# Nanobody design against a YceI family protein

The target is a YceI family protein from a Xanthomonadales bacterium.

Target sequence: MGNRHWQILAGSVLALALTGTATAADHRVSEEDSTLAFSGKVDGEAFDGQFHRFYGQIRFDADDLAKTHFAIDIETGSVDTDSSERDEALATPEWFNSALFPAARFEAEGARVDGDGYRSDGQLTIRGRPRPVSLHYALSEDGSRLRGSARLNRIDWGLGGDDWADDEMVAHAVEVRVDVQLR

Starting nanobody, numbered sequentially along the chain: QVQLVESGGGVVQAGGSLRLSCAASGSNFTITTAAWYRQAPGNVRRLVAAISVESGITNYEDSVRGRFTISRDNAENTVSLQMNSLKPEDTAIYYCNVHYYDLDTGDYEESWGQGTQVTVSS

Backbone model:
Amino acid sequence: MGNRHWQILAGSVLALALTGTATAADHRVSEEDSTLAFSGKVDGEAFDGQFHRFYGQIRFDADDLAKTHFAIDIETGSVDTDSSERDEALATPEWFNSALFPAARFEAEGARVDGDGYRSDGQLTIRGRPRPVSLHYALSEDGSRLRGSARLNRIDWGLGGDDWADDEMVAHAVEVRVDVQLR
Amino acid sequence: QVQLVESGGGVVQAGGSLRLSCAASGSNFTITTAAWYRQAPGNVRRLVAAISVESGITNYEDSVRGRFTISRDNAENTVSLQMNSLKPEDTAIYYCNVHYYDLDTGDYEESWGQGTQVTVSS
Repeated sequence: MGNRHWQILAGSVLALALTGTATAADHRVSEEDSTLAFSGKVDGEAFDGQFHRFYGQIRFDADDLAKTHFAIDIETGSVDTDSSERDEALATPEWFNSALFPAARFEAEGARVDGDGYRSDGQLTIRGRPRPVSLHYALSEDGSRLRGSARLNRIDWGLGGDDWADDEMVAHAVEVRVDVQLR
Repeated sequence: QVQLVESGGGVVQAGGSLRLSCAASGSNFTITTAAWYRQAPGNVRRLVAAISVESGITNYEDSVRGRFTISRDNAENTVSLQMNSLKPEDTAIYYCNVHYYDLDTGDYEESWGQGTQVTVSS
């Protein structure tokens, strides 16, 4: 039983609400023991990257999927593709423009069953431009971790500017992978 | 269309403080990013500080980090720049800039203020 206008979490972390305390309805998440990674392609060759700083809240409510909630902030300047040259380029105005847009943000409300896991449809804001993104995910057996993926088209956010608008050198598709500890 | 009005500029001695304010007005909009830029005489306009309004995450140009603080008041649609330990090289016209979503049109747009002068005397 919840209290007021509330909410809950990943499976095994589903709050026990009794005696007037807030349930463990929202998990705090961060880069601690967690990863937010992506893959792209340059000149036909894949590269990987990650963000070293991200944080926010996830509520997963197995009893009422409509109450599932994501609010995650990502520091765009924390990108690391294991190439200082590429990381510098990604911070420029043509890419993340991290000086002006220091944060990207994912928000979603609700979830639905999708195969052996779940899907949440939300908005990802990069460069101040929110665009729809679907996150596909599952929880670990003990409910302590959420693992998911998303497929993005970078052009939806203008990433690459005019000079990289086509896909001749830098592919449009970006694969995102998350593996987060639900606290 | 969002209109911006800066205030709080003026003349101050080195080591002093000023607080700039930027009030946004218009109908049916949501600011996603706010920033302060400055332009010294004979130079291009350069970014000083930025804030992602919903998240509160900020970034600062290196020469002002630790001295300047950008903040927002969403209830008042106001963005501020607290400037401490001012130096003569901080002398410039300061411009407020916002990126916003127009809820009537669905467009993402940008607005600039007209600028406010800050002069730091030695």

All structures and binding outcomes here are computed predictions, not measurements.

## Step 1

The binder changes T to S at position 32 and T to V at position 33 in CDR1, and E to R at position 54 in CDR2. T32 grazes target G128, T33 rests on target L100 and F101, and E54 pairs with target R105 while lying near the like-charged E107.

The variant comes out ahead in the prediction and becomes the incumbent. S32 settles against G128, V33 keeps both hydrophobic partners, and R54 pairs with E107, though close to R105. Valine may suit the nonpolar patch better, but no change can be credited alone.

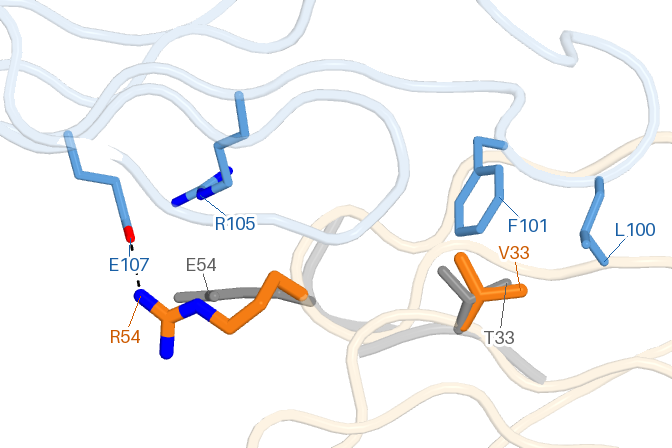
E to R at position 54 and T to V at position 33 by target L100, F101, R105 and E107, with old side chains gray, new ones orange and the target blue. These views use one predicted model apiece and draw its polar contacts as dashes; the text counts only contacts that most of the models share.

## Step 2

S to Y at position 55 replaces a CDR2 residue touching target D73. H to E at position 99 replaces a CDR3 residue lying against target L100 and F101.

The pair is predicted to be harmful, so the incumbent stays. The binder shifts: its Y55 meets target F101, and its E99 forms salt bridges with target R127 and R129. Binder S32 and framework L47 lose their contacts, which the new charge pairs apparently cannot offset.

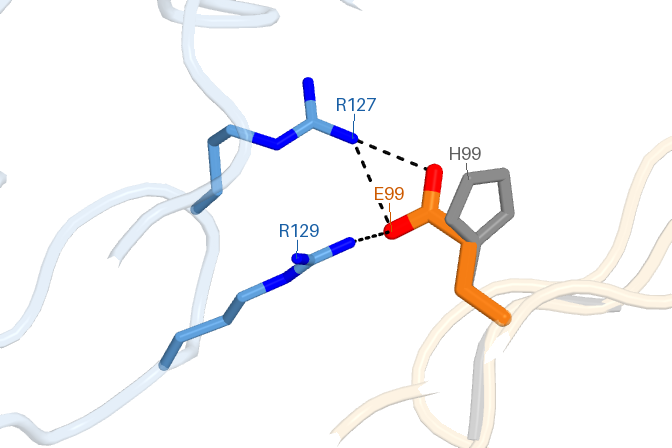
H to E at position 99 by target R127 and R129, with the old binder laid onto the new pose.

## Step 3

The changes are S to N at position 52 and R to I at position 54. Binder S52 hydrogen-bonds to the backbone of target A103, and R54 pairs with target E107.

This variant ranks far lower and is dropped. The calculation cannot place it reliably on the target. Isoleucine cannot form the salt bridge, and asparagine may be too large for the serine's place.

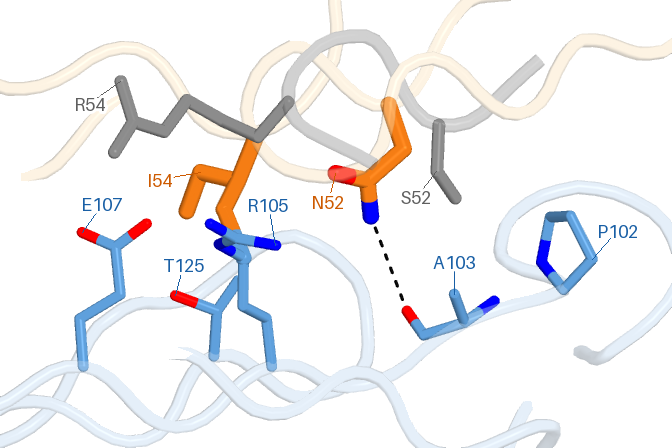
R to I at position 54 and S to N at position 52 near target A103, R105 and E107.

## Step 4

Next come I to T at position 57 and H to R at position 99. Binder I57 nestles among target Y55, D73, P102 and A103, while H99 leans on target L100 and F101.

The calculation strongly disfavors the pair, and the incumbent stands. No dependable binding mode emerges. Threonine offers less nonpolar surface, and arginine would bring positive charge near target R127 and R129; either could be responsible.

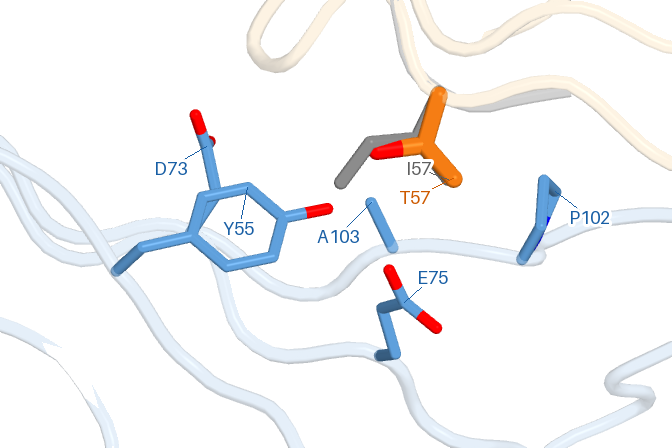
I to T at position 57, laid onto the incumbent's pose by target Y55, D73, P102 and A103.

## Step 5

This step changes R to P at position 54 and I to N at position 57. The arginine pairs with target E107, and the isoleucine covers target Y55, D73, P102 and A103.

The variant falls far behind in the prediction and is set aside. Its position on the target is uncertain. Proline removes a charge and constrains CDR2, while asparagine is probably too polar to replace isoleucine's packing.

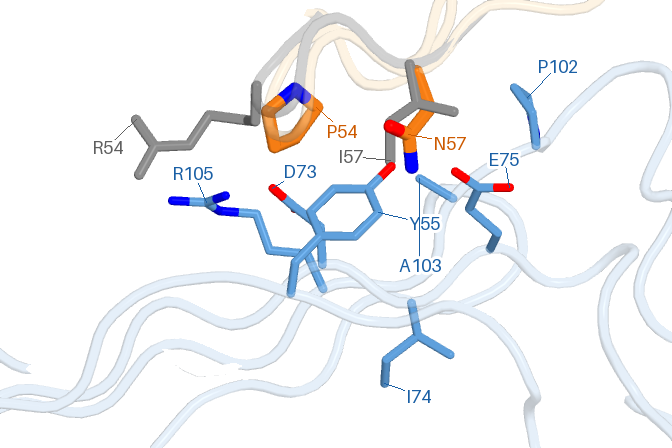
I to N at position 57 and R to P at position 54, laid onto the incumbent's pose near target Y55, P102 and R105.

## Step 6

The binder takes R to Y at position 54, I to V at position 57 and H to K at position 99. The old residues contact target E107, the patch around target P102, and target L100 and F101, respectively.

Binding is predicted to be much weaker, and nothing is kept. There is no trustworthy pose to inspect. Valine is a mild substitution, but it arrives with a lost salt bridge and a new charge beside hydrophobic residues, so its own effect is unknown.

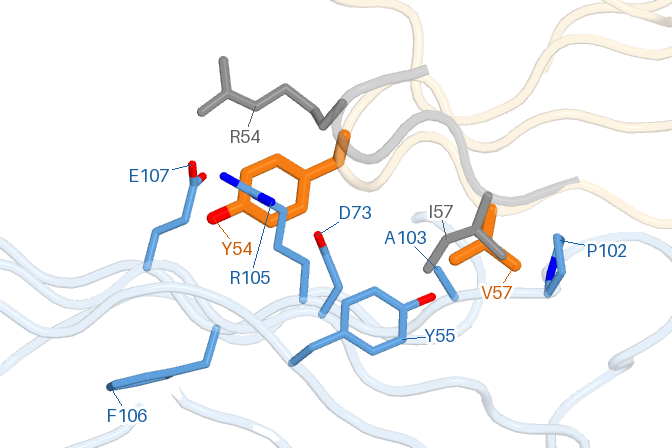
I to V at position 57 and R to Y at position 54, laid onto the incumbent's pose near target Y55, P102 and E107.

## Step 7

The changes are T to R at position 58 in CDR2, and Y to F at position 101 and Y to V at position 108 in CDR3. Binder T58 brushes target P102, binder Y101 has no consistent partner, and Y108 lies on target G128 and R129.

Together they are predicted to be very harmful, leaving the incumbent in place. The model finds no convincing complex. Valine may be too short to reach the tyrosine's partners, though the other changes could also matter.

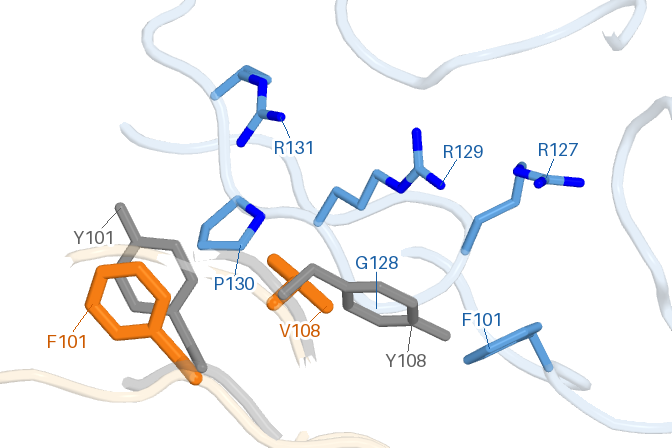
Y to V at position 108 and Y to F at position 101, laid onto the incumbent's pose near target G128, R129 and P130.

## Step 8

S to V at position 52 and S to K at position 55 replace two CDR2 serines. The first bonds to the backbone of target A103, and the second touches target D73.

The variant ranks far below the incumbent and is discarded. No reliable pose appears, although lysine could in principle pair with D73. This stretch of the loop may leave little room for larger side chains.

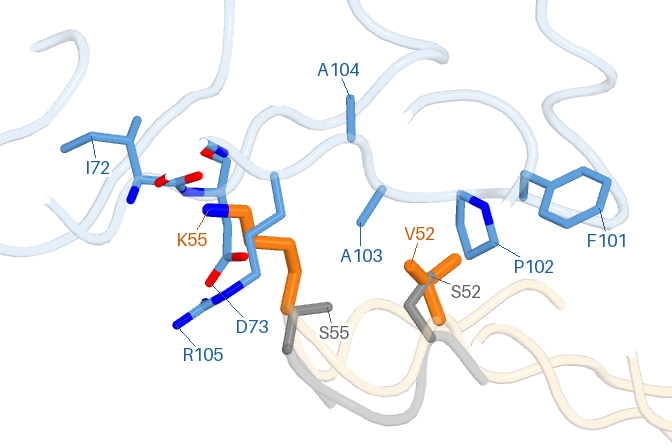
S to K at position 55 and S to V at position 52, laid onto the incumbent's pose near target D73, P102 and A103.

## Step 9

S to N at position 52 returns, now with T to P at position 58. The serine bonds to target A103, and the threonine only skims target P102.

This combination is heavily disfavored by the calculation and is not kept. The binder again has no settled placement. Asparagine is shared with step 3, which casts suspicion on it, but proline could also distort the backbone next to binder I57.

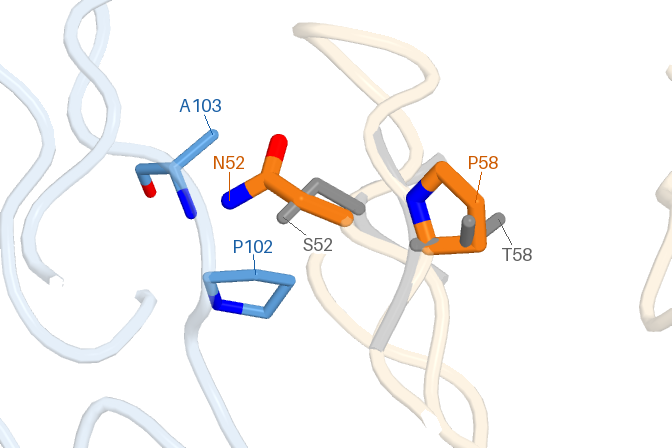
S to N at position 52 and T to P at position 58, laid onto the incumbent's pose by target P102 and A103.

## Step 10

The changes are V to I at position 33, S to A at position 52 and N to I at position 59. Binder V33 contacts target L100 and F101, and S52 bonds to the backbone of target A103. Binder N59 bonds to the backbone of target A99 and also touches target P102.

The variant comes out far behind in the prediction, so the incumbent remains. Its pose is unresolved. Two side chains lose the ability to hydrogen-bond, which added hydrophobicity probably cannot replace.

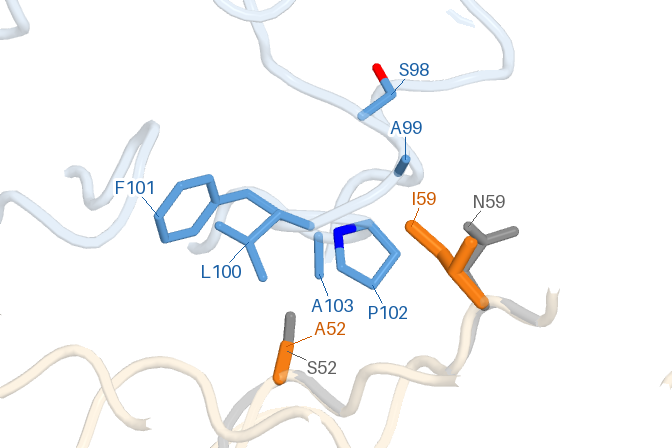
N to I at position 59 and S to A at position 52, laid onto the incumbent's pose near target A99, P102 and A103.

## Step 11

This step makes A to P at position 50 and Y to M at position 108. Binder A50, in CDR2, sits against target L100, and Y108 against target G128 and R129.

The variant is predicted to bind more tightly and becomes the incumbent. P50 and M108 keep the same partners. Meanwhile binder S52 loses its hydrogen bond, V33 loses target L100, and N59 no longer packs against target A99. The contacts do not explain the gain; proline's nonpolar ring or methionine's flexibility may improve the fit.

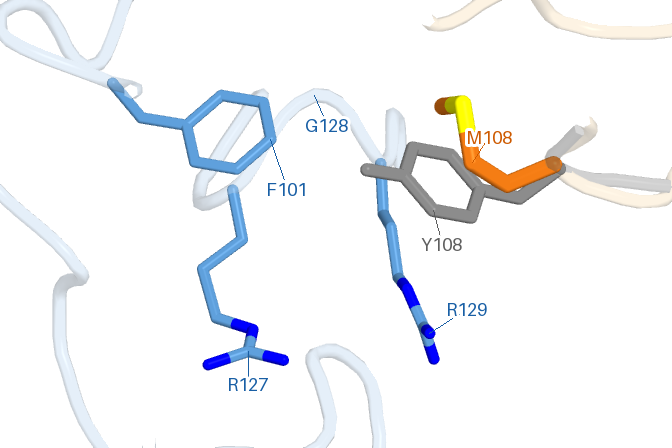
Y to M at position 108 by target F101, R127, G128 and R129.

## Step 12

In CDR3, the changes are H to V at position 99 and M to W at position 108. The histidine touches target L100 and F101, and the methionine touches target G128 and R129.

The pair ranks much lower and is dropped. Binder V99 retains only F101, and W108 only R129. Both new residues are hydrophobic, so shape may be the difficulty: valine is short, and tryptophan is broad and rigid.

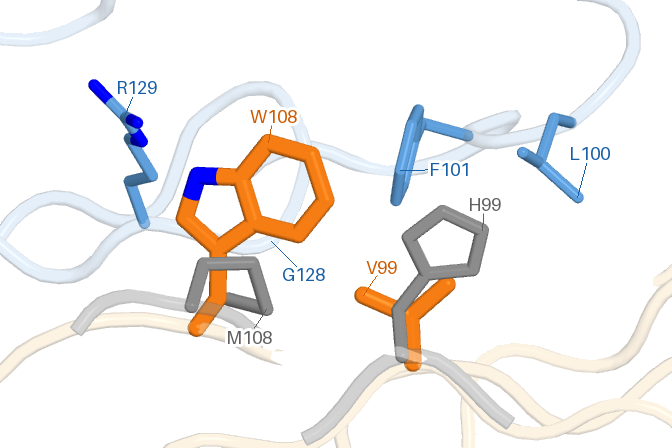
M to W at position 108 and H to V at position 99 by target L100, F101, G128 and R129.

## Step 13

S to W at position 32 accompanies H to L at position 99. In the incumbent, S32 lies against target G128 and hydrogen-bonds to its backbone, while H99 contacts target L100 and F101.

The prediction puts this variant far behind, and the incumbent holds. W32 meets target T125 instead of G128, and L99 keeps only F101. Binder N59 gains a bond to the backbone of target S98, but I57 loses target D73 and M108 loses target R129. Tryptophan's bulk may disturb the fit across the interface.

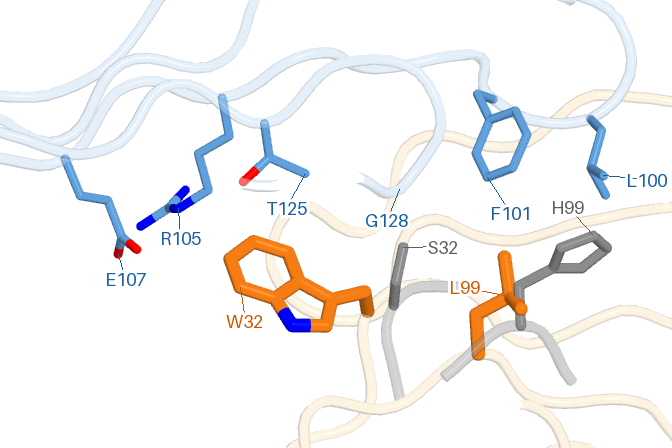
S to W at position 32 and H to L at position 99 near target F101, T125 and G128.

## Step 14

The changes are S to G at position 52 and Y to H at position 101. Binder S52 now has only faint contact with target P102 and A103, and binder Y101 rests on target P130.

Much weaker binding is predicted, and neither change is kept. The model cannot dock the variant with confidence. Glycine may loosen CDR2, which would suggest that the serine supports the loop's shape, but the histidine's effect cannot be separated.

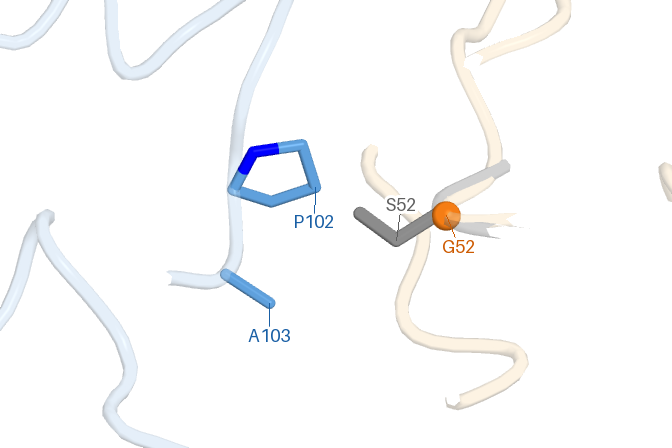
S to G at position 52, laid onto the incumbent's pose by target P102 and A103.

## Step 15

The binder takes S to T at position 32, Y to L at position 101 and G to D at position 106. Its S32 bonds to target G128, its Y101 touches target P130, and its G106, in CDR3, has no regular partner.

The calculation favors this variant, which becomes the incumbent. T32 keeps the backbone bond and also reaches P130, while L101 only grazes P130 and D106 makes no lasting contact. Binder H99 loses target L100, and M108 loses G128. Threonine's extra methyl group may help, although its return to the starting residue is not tested alone.

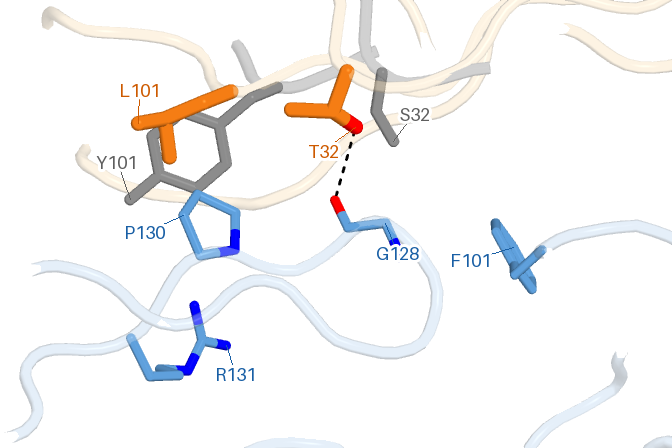
S to T at position 32 and Y to L at position 101 near target G128 and P130.

## Step 16

The changes are T to N at position 32, R to E at position 54 and I to M at position 57. Binder T32 contacts target G128 and P130, R54 lies along target R105 and pairs with E107, and I57 covers target Y55, D73, P102 and A103.

The set is predicted to be very harmful and is dropped. N32 touches G128 without the hydrogen bond or the P130 contact, although binder M108 regains G128. E54 pairs with R105 but sits near E107, and M57 trades target D73 for E75. The lost bond is one plausible cause, and the charge reversal, which undoes part of step 1, is another.

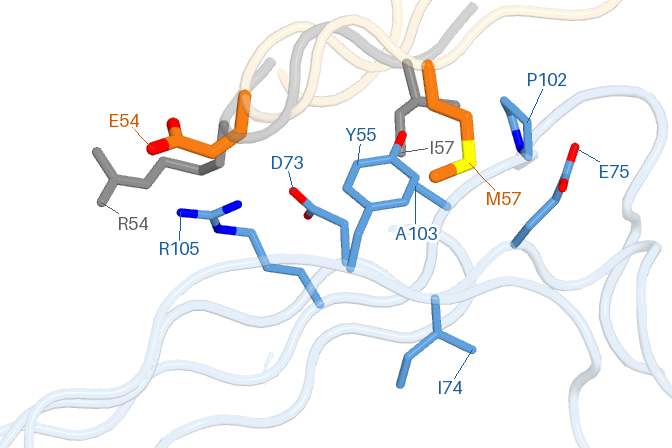
I to M at position 57 and R to E at position 54 near target Y55, D73, E75 and R105.

## Step 17

This step makes T to L at position 32, P to R at position 50 and M to N at position 108. Binder T32 contacts target G128 and P130, P50 rests on target L100 and P102, and M108 on target R129 and P130.

The variant ranks far lower, and the incumbent is retained. The binder adopts a different pose, with L32 on target I155 and A165, R50 against target N153 and paired with D156, and N108 barely engaged. Losing a hydroxyl and putting a long, charged side chain against L100 probably makes the original site a poor fit.

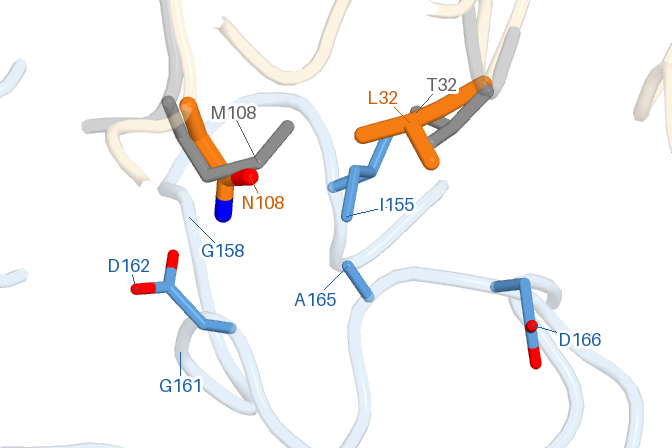
T to L at position 32 and M to N at position 108 near target I155, G158 and A165, with the old binder laid onto the new pose.

## The final design

The best design comes from step 15 and combines the changes of steps 1, 11 and 15. It ranks far higher than the start, and its interface is predicted with confidence. It differs from the start at V33, P50, R54, L101, D106 and M108.

Final sequence: QVQLVESGGGVVQAGGSLRLSCAASGSNFTITVAAWYRQAPGNVRRLVAPISVRSGITNYEDSVRGRFTISRDNAENTVSLQMNSLKPEDTAIYYCNVHYLDLDTDDMEESWGQGTQVTVSS

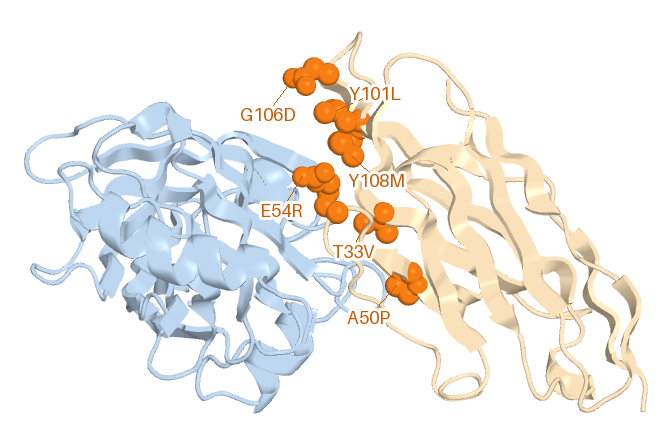
The final complex, with the target pale blue, the binder pale orange and side chains that differ from the start as orange spheres.

## What this target wants from a binder

Every step combines changes, so preferences at single positions are inferences. The predictions favor compact, mostly nonpolar coverage of the target loop from A99 to P102. Binder L47 and P50 cover target L100, while V33 and H99 meet target F101. Binder I57 extends that coverage to target Y55, D73 and A103. Every variant replacing I57 or H99 ranks lower, even with another hydrophobic residue.

Around this patch, the predictions favor small polar side chains that bond to the target's backbone: threonine or serine at binder position 32 for G128, and asparagine at position 59 for A99. They also favor arginine at position 54 to pair with target E107, flexible methionine at position 108 along target R129 and P130, and serine at positions 52 and 55. Every variant replacing binder S52 loses a reliable pose, even though the final design does without that residue's hydrogen bond.

The calculation disfavors variants with bulk at binder position 32, charge at positions 50 or 99, or a smaller or more polar residue at position 57. New salt bridges do not make up for leaving the favored pose.